Biochemist: Which surface of Leucine-rich repeat-containing protein 51, from Polyphaga, does this 63-residue minibinder cover?

The target sequence, possibly a single domain, is MGKSTEFENVDLNSNERICLDTSLPADYSFQRLTALKAMGVEAARGIRIGSVPERGSTKKKLLTRSLWLNNNKLKNIQNLDAIVESVLEVPAQLSWLDFSFNYIKDIDESILKYTNLKIVYFHGNCISKFSEVIKLRKLKHLKTVTFHGNPISNVPLYRVSIMWMLPQEYVLRNNIENVITTNNIFYPVLK

The starting binder is SLLGLFKAYLSYIKSYKDKEEAKKQYEKLYKVAKEFFNIAENKEEGEKAFEYFKEEAKKILYS

The two are predicted to dock like this:
Amino acid sequence: MGKSTEFENVDLNSNERICLDTSLPADYSFQRLTALKAMGVEAARGIRIGSVPERGSTKKKLLTRSLWLNNNKLKNIQNLDAIVESVLEVPAQLSWLDFSFNYIKDIDESILKYTNLKIVYFHGNCISKFSEVIKLRKLKHLKTVTFHGNPISNVPLYRVSIMWMLPQEYVLRNNIENVITTNNIFYPVLK
Amino acid sequence: SLLGLFKAYLSYIKSYKDKEEAKKQYEKLYKVAKEFFNIAENKEEGEKAFEYFKEEAKKILYS
């Protein structure tokens, strides 16, 4: 899977050591999870071949700012804190959260606790209401968000509508996939 | 502004030459516009924008 390497230029490297921040996520993708819950490091993908982030002093949590939960069976993101607090040594520094390819319909406000989020993927889910998307307005550092492959992306002018509800700096400073390519209002072409 | 967003919706609907297709797009955008009205913090401004959207769409689709 193409792991968003085209986004490295907007990642956390500017003020941090490159080797610690860019190599490995806390990867809980493809676990058939139907609900978020506390997880052990042993359940992370890549653990047997040493392809996991460094562990903290207790060796029970991971020194990473990325949590991947793509390709599970989640219907919502309730109890996000259960998995974040159980697997990340520094939960407050969570910066990249991948929820792509689940069955998520609602964006629970618990995500707003993680104020350092810069990238959140929701593509390939079941989000249909702009009232869920607007909740992300409170994440002041968010630069990249995706919604393609959701029912909401089939609504005419969904890109303009999302641009209206999210902070303008998101539009000007990031490459939100399939959402914002210009700062001008434009007419969509035929689908 | 919400009014500006709804003007973009109207321009989109107006871009359709086929009135039946334009009506289909209006029906889709009506649901979205109603959702934005329901979440608007300024109820009076939201209502005025939503009424404007409905009235101008009627002119595009039926007059």

Structural biologist: A largely hydrophobic patch of helix and loop. The target's Phe130, Ser131, Ile134, Val160, Ser161, Trp164 and Met165 are helical, while Val155, Pro156 and Leu157 lie in a loop. The binder meets them mainly with its first two helices. All structures and outcomes here are computed predictions, judged at the interface, and none is measured.

Biochemist: What happens with arginine in place of the binder's Glu35?

Structural biologist: From helix 2, Glu35 lies against the target's Phe130 and hydrogen-bonds to the backbone of Phe130 and Ser131. The predicted effect is strongly negative, with no reliable placement of the binder. Backbone NH groups probably want an acceptor here, and arginine offers only donors.

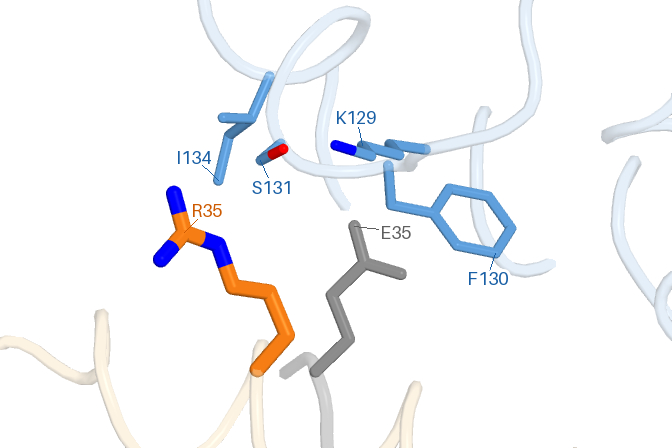
Arginine in place of Glu35 near Phe130 and Ser131, with old side chains gray, new ones orange and target residues blue. Dashes in these pictures mark polar contacts in a single prediction; the description keeps to bonds found in a majority of the models.

Biochemist: And arginine in place of Tyr9, in helix 1?

Structural biologist: Tyr9 rests on the target's Leu157 and hydrogen-bonds to Ser161. The modelled interface deteriorates sharply, and the binding position becomes uncertain. A flexible, charged chain probably cannot stand in for a rigid ring with a hydroxyl tip.

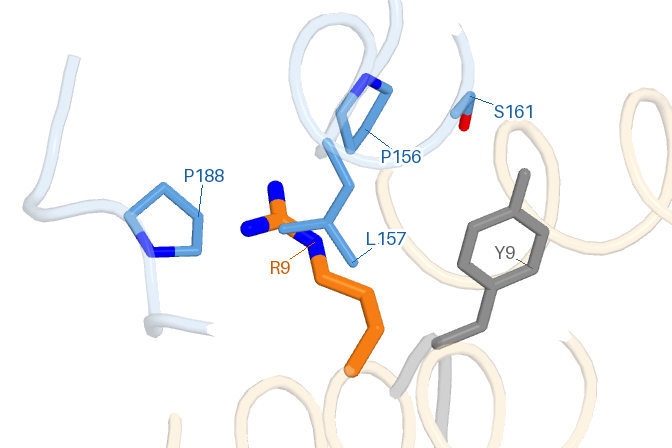
Arginine in place of Tyr9, overlaid on the earlier pose beside the target's Leu157 and Ser161.

Biochemist: What about isoleucine in place of Ala8?

Structural biologist: Ala8, also in helix 1, only grazes the target's Leu157. Predicted affinity rises, and this becomes the baseline. Isoleucine reaches the target's Val160, plausibly covering more nonpolar surface.

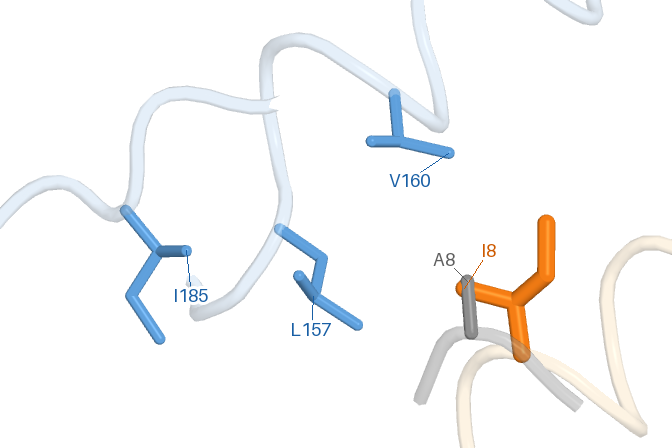
Isoleucine in place of Ala8, with the target's Leu157, Val160 and Ile185.

Biochemist: Aspartate in place of Glu35?

Structural biologist: In this baseline Glu35 makes its backbone hydrogen bonds and touches the target's Lys129 and Phe130. The substitution is expected to hurt, so glutamate stays. Aspartate keeps the charge but only brushes these residues and Ser131, apparently one carbon too short.

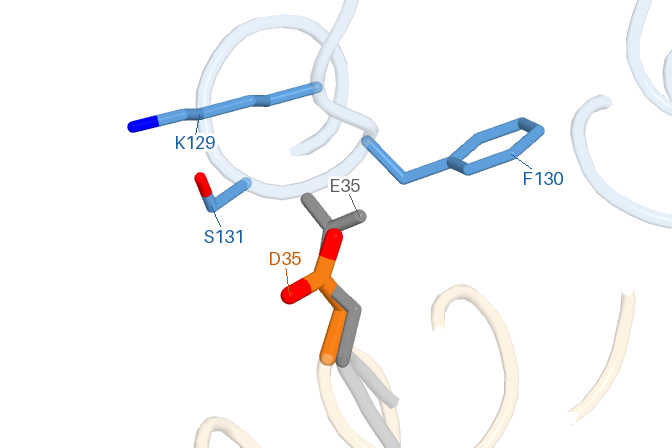
Aspartate in place of Glu35, with the target's Lys129, Phe130 and Ser131.

Biochemist: Phenylalanine in place of Tyr16?

Structural biologist: Tyr16 sits in a binder loop without lasting target contact. The predicted effect is neutral, and the baseline stands. Phenylalanine is no more engaged, so the hydroxyl seems unimportant to the interface.

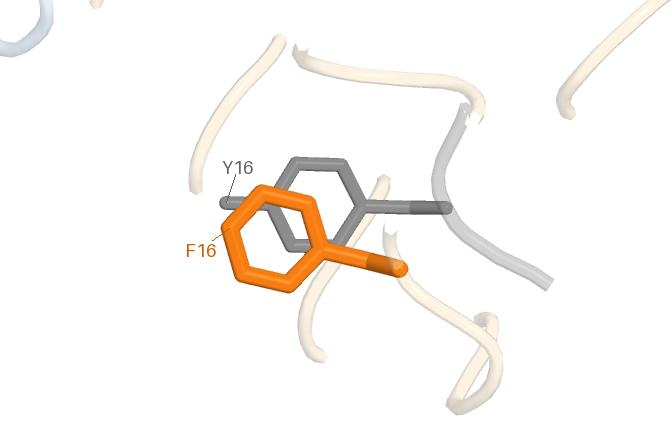
Phenylalanine in place of Tyr16, with no target residue near enough to draw.

Biochemist: How does tyrosine in place of Ile39 fare?

Structural biologist: Ile39, in helix 2, leans on the target's Ile134. The modelled interface improves, and tyrosine joins Ile8 in the baseline. The ring keeps Ile134 and extends to Trp164 and Met165. That broader coverage seems to outweigh some losses: the binder's Ile8 leaves Val160, and Glu35 gives up Lys129 and its hydrogen bond to Phe130.

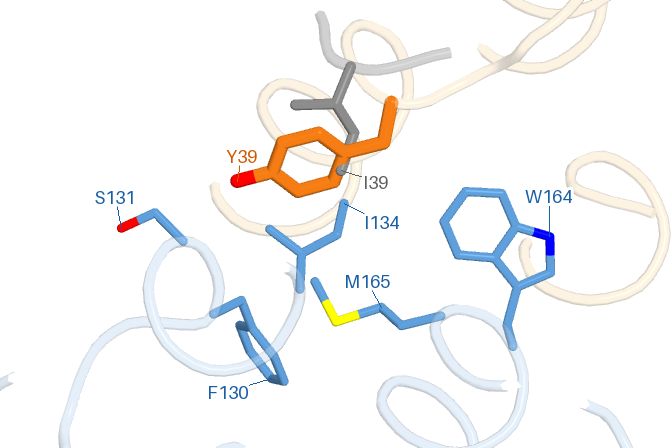
Tyrosine in place of Ile39 near the target's Ile134, Trp164 and Met165, with the old binder overlaid on the new pose.

Biochemist: And arginine in place of Tyr39?

Structural biologist: Tyr39 spans the target's Ile134, Trp164 and Met165. Predicted affinity falls steeply, so tyrosine remains. Arginine lies against Ser131 instead, and the binder's Leu5 loses Val160. The nonpolar patch probably accommodates a charge poorly.

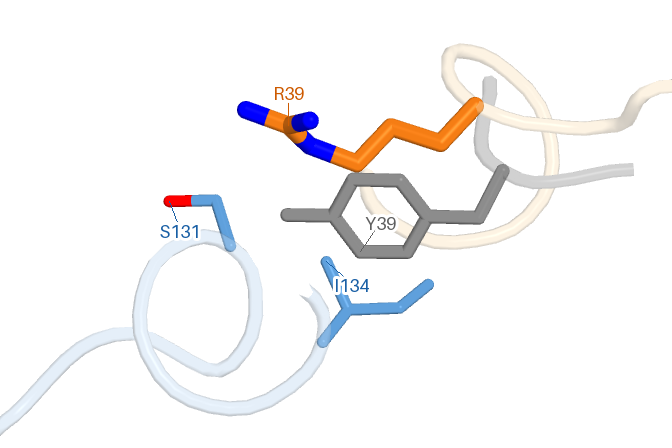
Arginine in place of Tyr39 near the target's Ser131 and Ile134, with the old binder overlaid on the new pose.

Biochemist: What does aspartate in place of Tyr9 do?

Structural biologist: Tyr9 still bridges the target's Leu157 and Ser161. The substitution is expected to hurt badly and is dropped. Aspartate hardly reaches Leu157 and makes no bond to Ser161. With both charges disfavored, the position seems to need the ring's shape and reach.

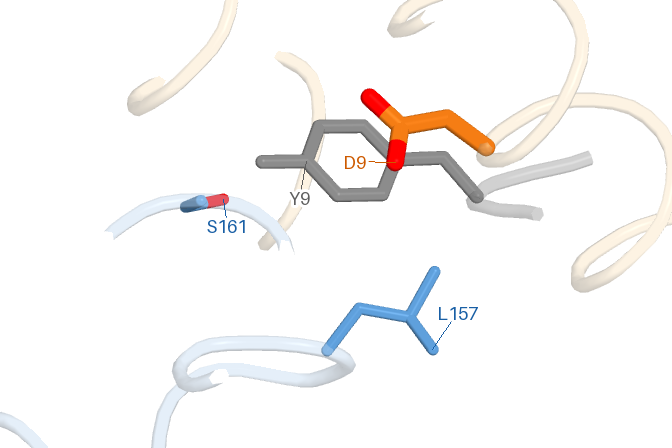
Aspartate in place of Tyr9, with the target's Leu157 and Ser161.

Biochemist: Tyrosine in place of Phe36?

Structural biologist: Phe36, in helix 2, nestles among the target's Phe130, Ser161, Trp164 and Met165. The modelled interface deteriorates greatly, so phenylalanine stays. The binder shifts, the new ring keeps only Phe130 and Met165, and Tyr39 loses Trp164 and Met165. There is probably no room for the hydroxyl.

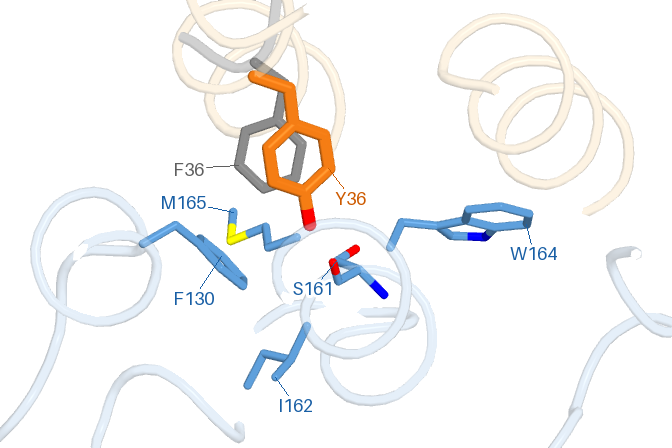
Tyrosine in place of Phe36, among the target's Phe130, Ser161, Trp164 and Met165.

Biochemist: What about aspartate in place of Tyr12, glutamate in place of Gln25 and methionine in place of Phe36, together?

Structural biologist: Tyr12, in helix 1, covers the target's Pro156 and Leu157. Gln25, in helix 2, skims Pro156, and Phe36 fills the pocket just described. The predicted effect is negative, and none is kept. Asp12 retains only Leu157, Glu25 settles against Pro156, and Met36 loses Ser161. Losing the aromatic rings may be the cost, but the trial cannot apportion blame.

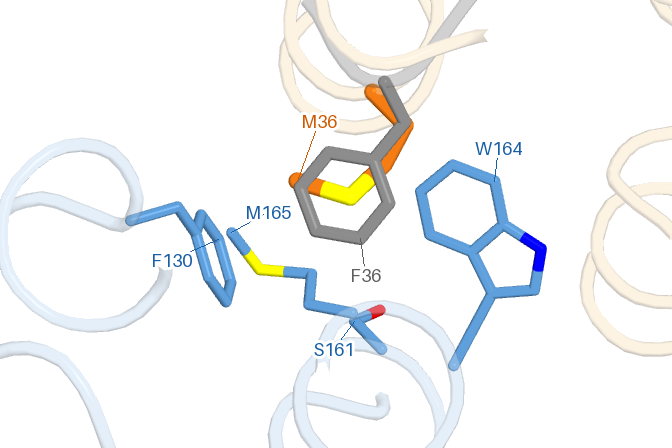
Methionine in place of Phe36, with the target's Phe130, Ser161, Trp164 and Met165.

Biochemist: Valine in place of Leu29?

Structural biologist: Leu29, in helix 2, presses on the target's Pro156. Predicted affinity falls sharply, and leucine stays. Valine scarcely reaches the proline, although the binder's Ile8 regains Val160. It is probably too short, and it also favors helices less.

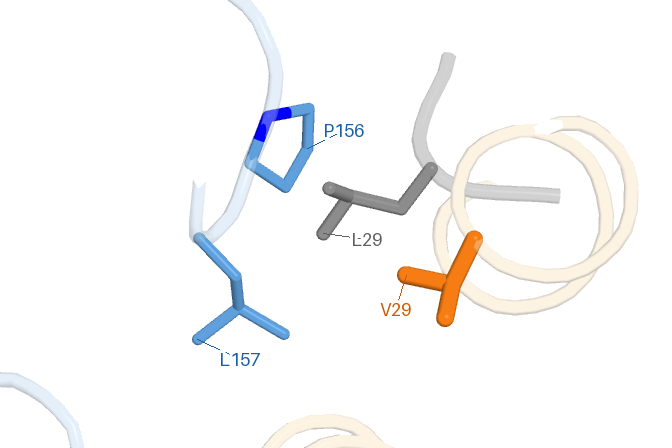
Valine in place of Leu29, with the target's Pro156 and Leu157.

Biochemist: Histidine in place of Tyr39?

Structural biologist: This replaces the ring lying across the target's Ile134, Trp164 and Met165. The predicted effect is strongly negative, leaving the baseline as it is. Histidine ends up against Ser131, as arginine does, though Glu35 recovers its bond to Phe130. A smaller, more polar ring apparently suits this patch poorly.

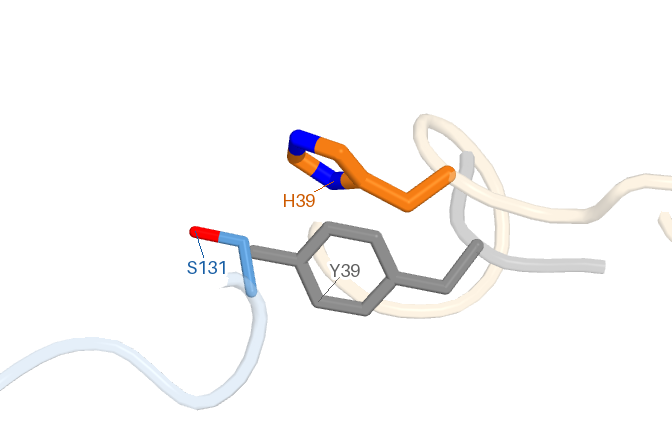
Histidine in place of Tyr39 near the target's Ser131, with the old binder overlaid on the new pose.

Biochemist: How about tyrosine in place of Leu5, phenylalanine in place of Leu29 and lysine in place of Glu35?

Structural biologist: Leu5, in helix 1, contacts the target's Val160 and Trp164, Leu29 meets Pro156, and Glu35 bonds to Ser131's backbone. The set is expected to hurt severely and is discarded. No dependable binding arrangement emerges. Lysine repeats the charge reversal seen with arginine, but either new ring could also crowd the interface.

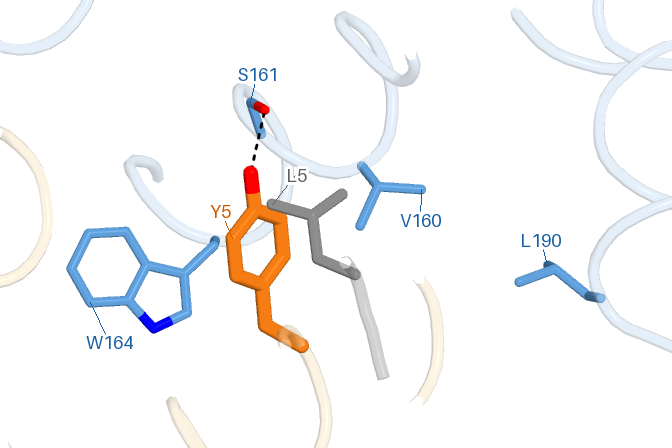
Tyrosine in place of Leu5, with the target's Val160, Ser161 and Trp164.

Biochemist: And glutamate in place of Ser1, isoleucine in place of Leu29 and phenylalanine in place of Tyr39?

Structural biologist: Ser1, at the binder's tip, now only brushes the target's Trp164. Leu29 meets Pro156, and Tyr39 covers Ile134, Trp164 and Met165. The modelled interface deteriorates, so the baseline holds. Yet Glu1 makes a backbone hydrogen bond with Trp164, Ile29 adds Leu157, Phe39 adds Phe130 and Ser131, and Glu35 re-engages Phe130. The contacts don't explain this result.

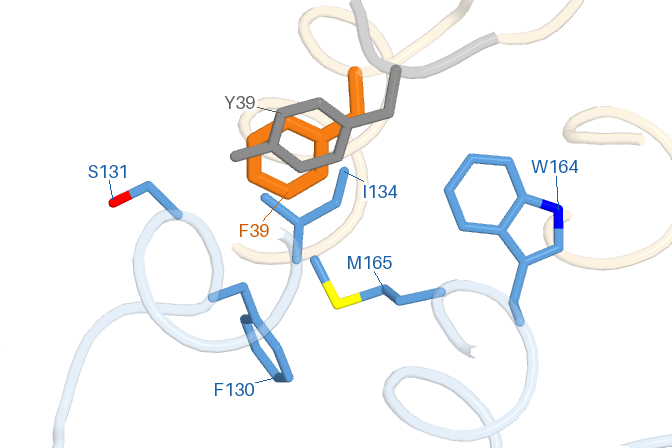
Phenylalanine in place of Tyr39, with the target's Phe130, Ser131, Ile134, Trp164 and Met165.

Biochemist: Leucine in place of Gln25?

Structural biologist: Gln25 has only a glancing contact with the target's Pro156. Predicted affinity is essentially unchanged, and glutamine stays. Leucine sits against Pro156 while the binder's Tyr12 loses it, so the gain and loss may cancel.

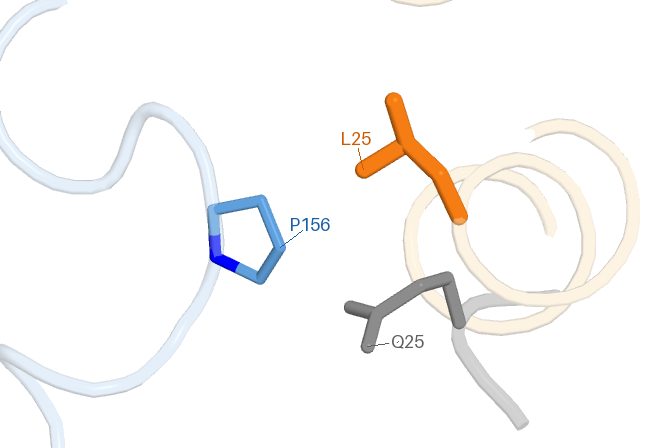
Leucine in place of Gln25, with the target's Pro156.

Biochemist: Methionine in place of Leu5?

Structural biologist: Leu5 lies against the target's Val160 and Trp164. The predicted effect is heavily negative, so leucine is retained. Methionine keeps only Trp164, while the binder's Ile8 picks up Val160. Leucine's branched shape probably matters beyond simple hydrophobicity.

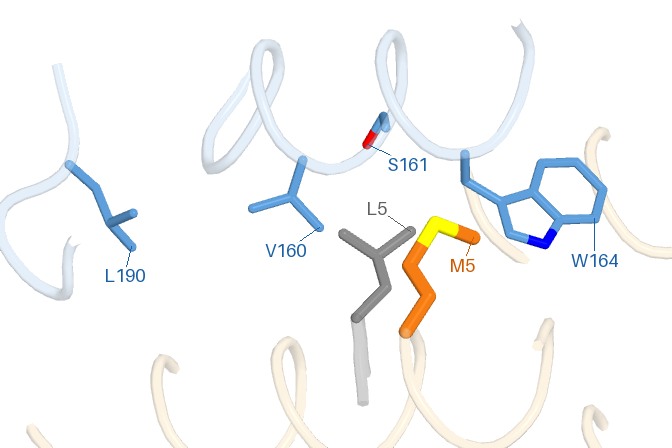
Methionine in place of Leu5, with the target's Val160, Ser161 and Trp164.

Biochemist: What of serine in place of Val32, lysine in place of Phe37 and isoleucine in place of Lys54?

Structural biologist: Val32, in helix 2, touches the target's Phe130. Neither nearby Phe37 nor Lys54, in helix 3, holds any target contact. Predicted affinity rises, and all three enter the baseline. Ser32 only skims Phe130 and Val155, Lys37 and Ile54 remain off the interface, and the binder's Leu29 gains Leu157. The helices may settle differently, but the contacts offer little explanation, and no single substitution can take the credit.

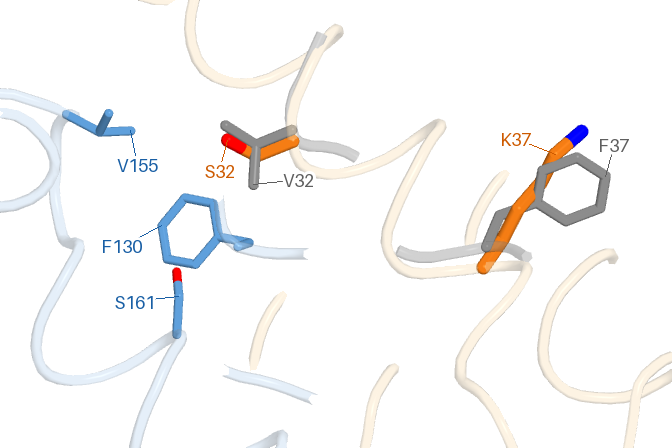
Serine in place of Val32 and lysine in place of Phe37, with the target's Phe130, Val155 and Ser161.

Biochemist: Which design is best overall?

Structural biologist: That one, carrying Ile8, Ser32, Lys37, Tyr39 and Ile54. Its interface is confidently modelled, and its predicted affinity is far above the starting design's.

Its sequence is SLLGLFKIYLSYIKSYKDKEEAKKQYEKLYKSAKEFKNYAENKEEGEKAFEYFIEEAKKILYS

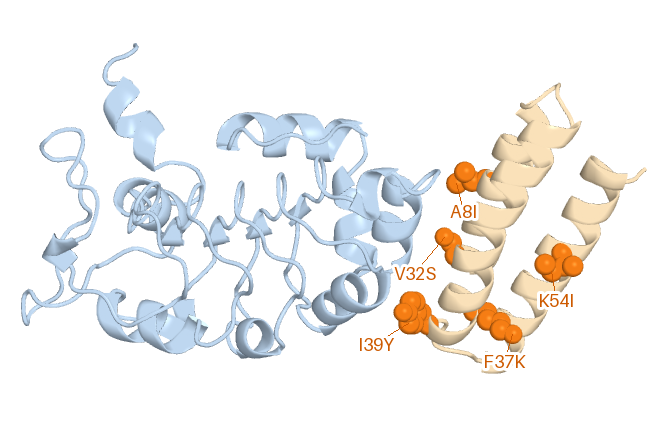
The whole final complex, with the target pale blue, the binder pale orange and side chains that differ from the start as orange spheres.

Biochemist: So what does this target want from a binder?

Structural biologist: The predictions favor closely fitted nonpolar side chains around the target's Trp164: the binder's Leu2, Leu5, Phe36 and Tyr39, the last also covering Ile134 and Met165. The target's loop at Pro156 and Leu157 takes Tyr12, Lys28 and Leu29. Two polar anchors are favored: Tyr9, bonding to the target's Ser161, and Glu35, long enough to reach Ser131's backbone. Isoleucine is preferred to alanine at binder position 8, though its contact comes and goes.

In the binder, the predictions argue against charge at position 9, arginine or histidine at 39, a shorter or positive side chain at 35, a hydroxyl on the ring at 36, valine at 29 and methionine at 5. Even chemically similar replacements can be costly where the fit is close.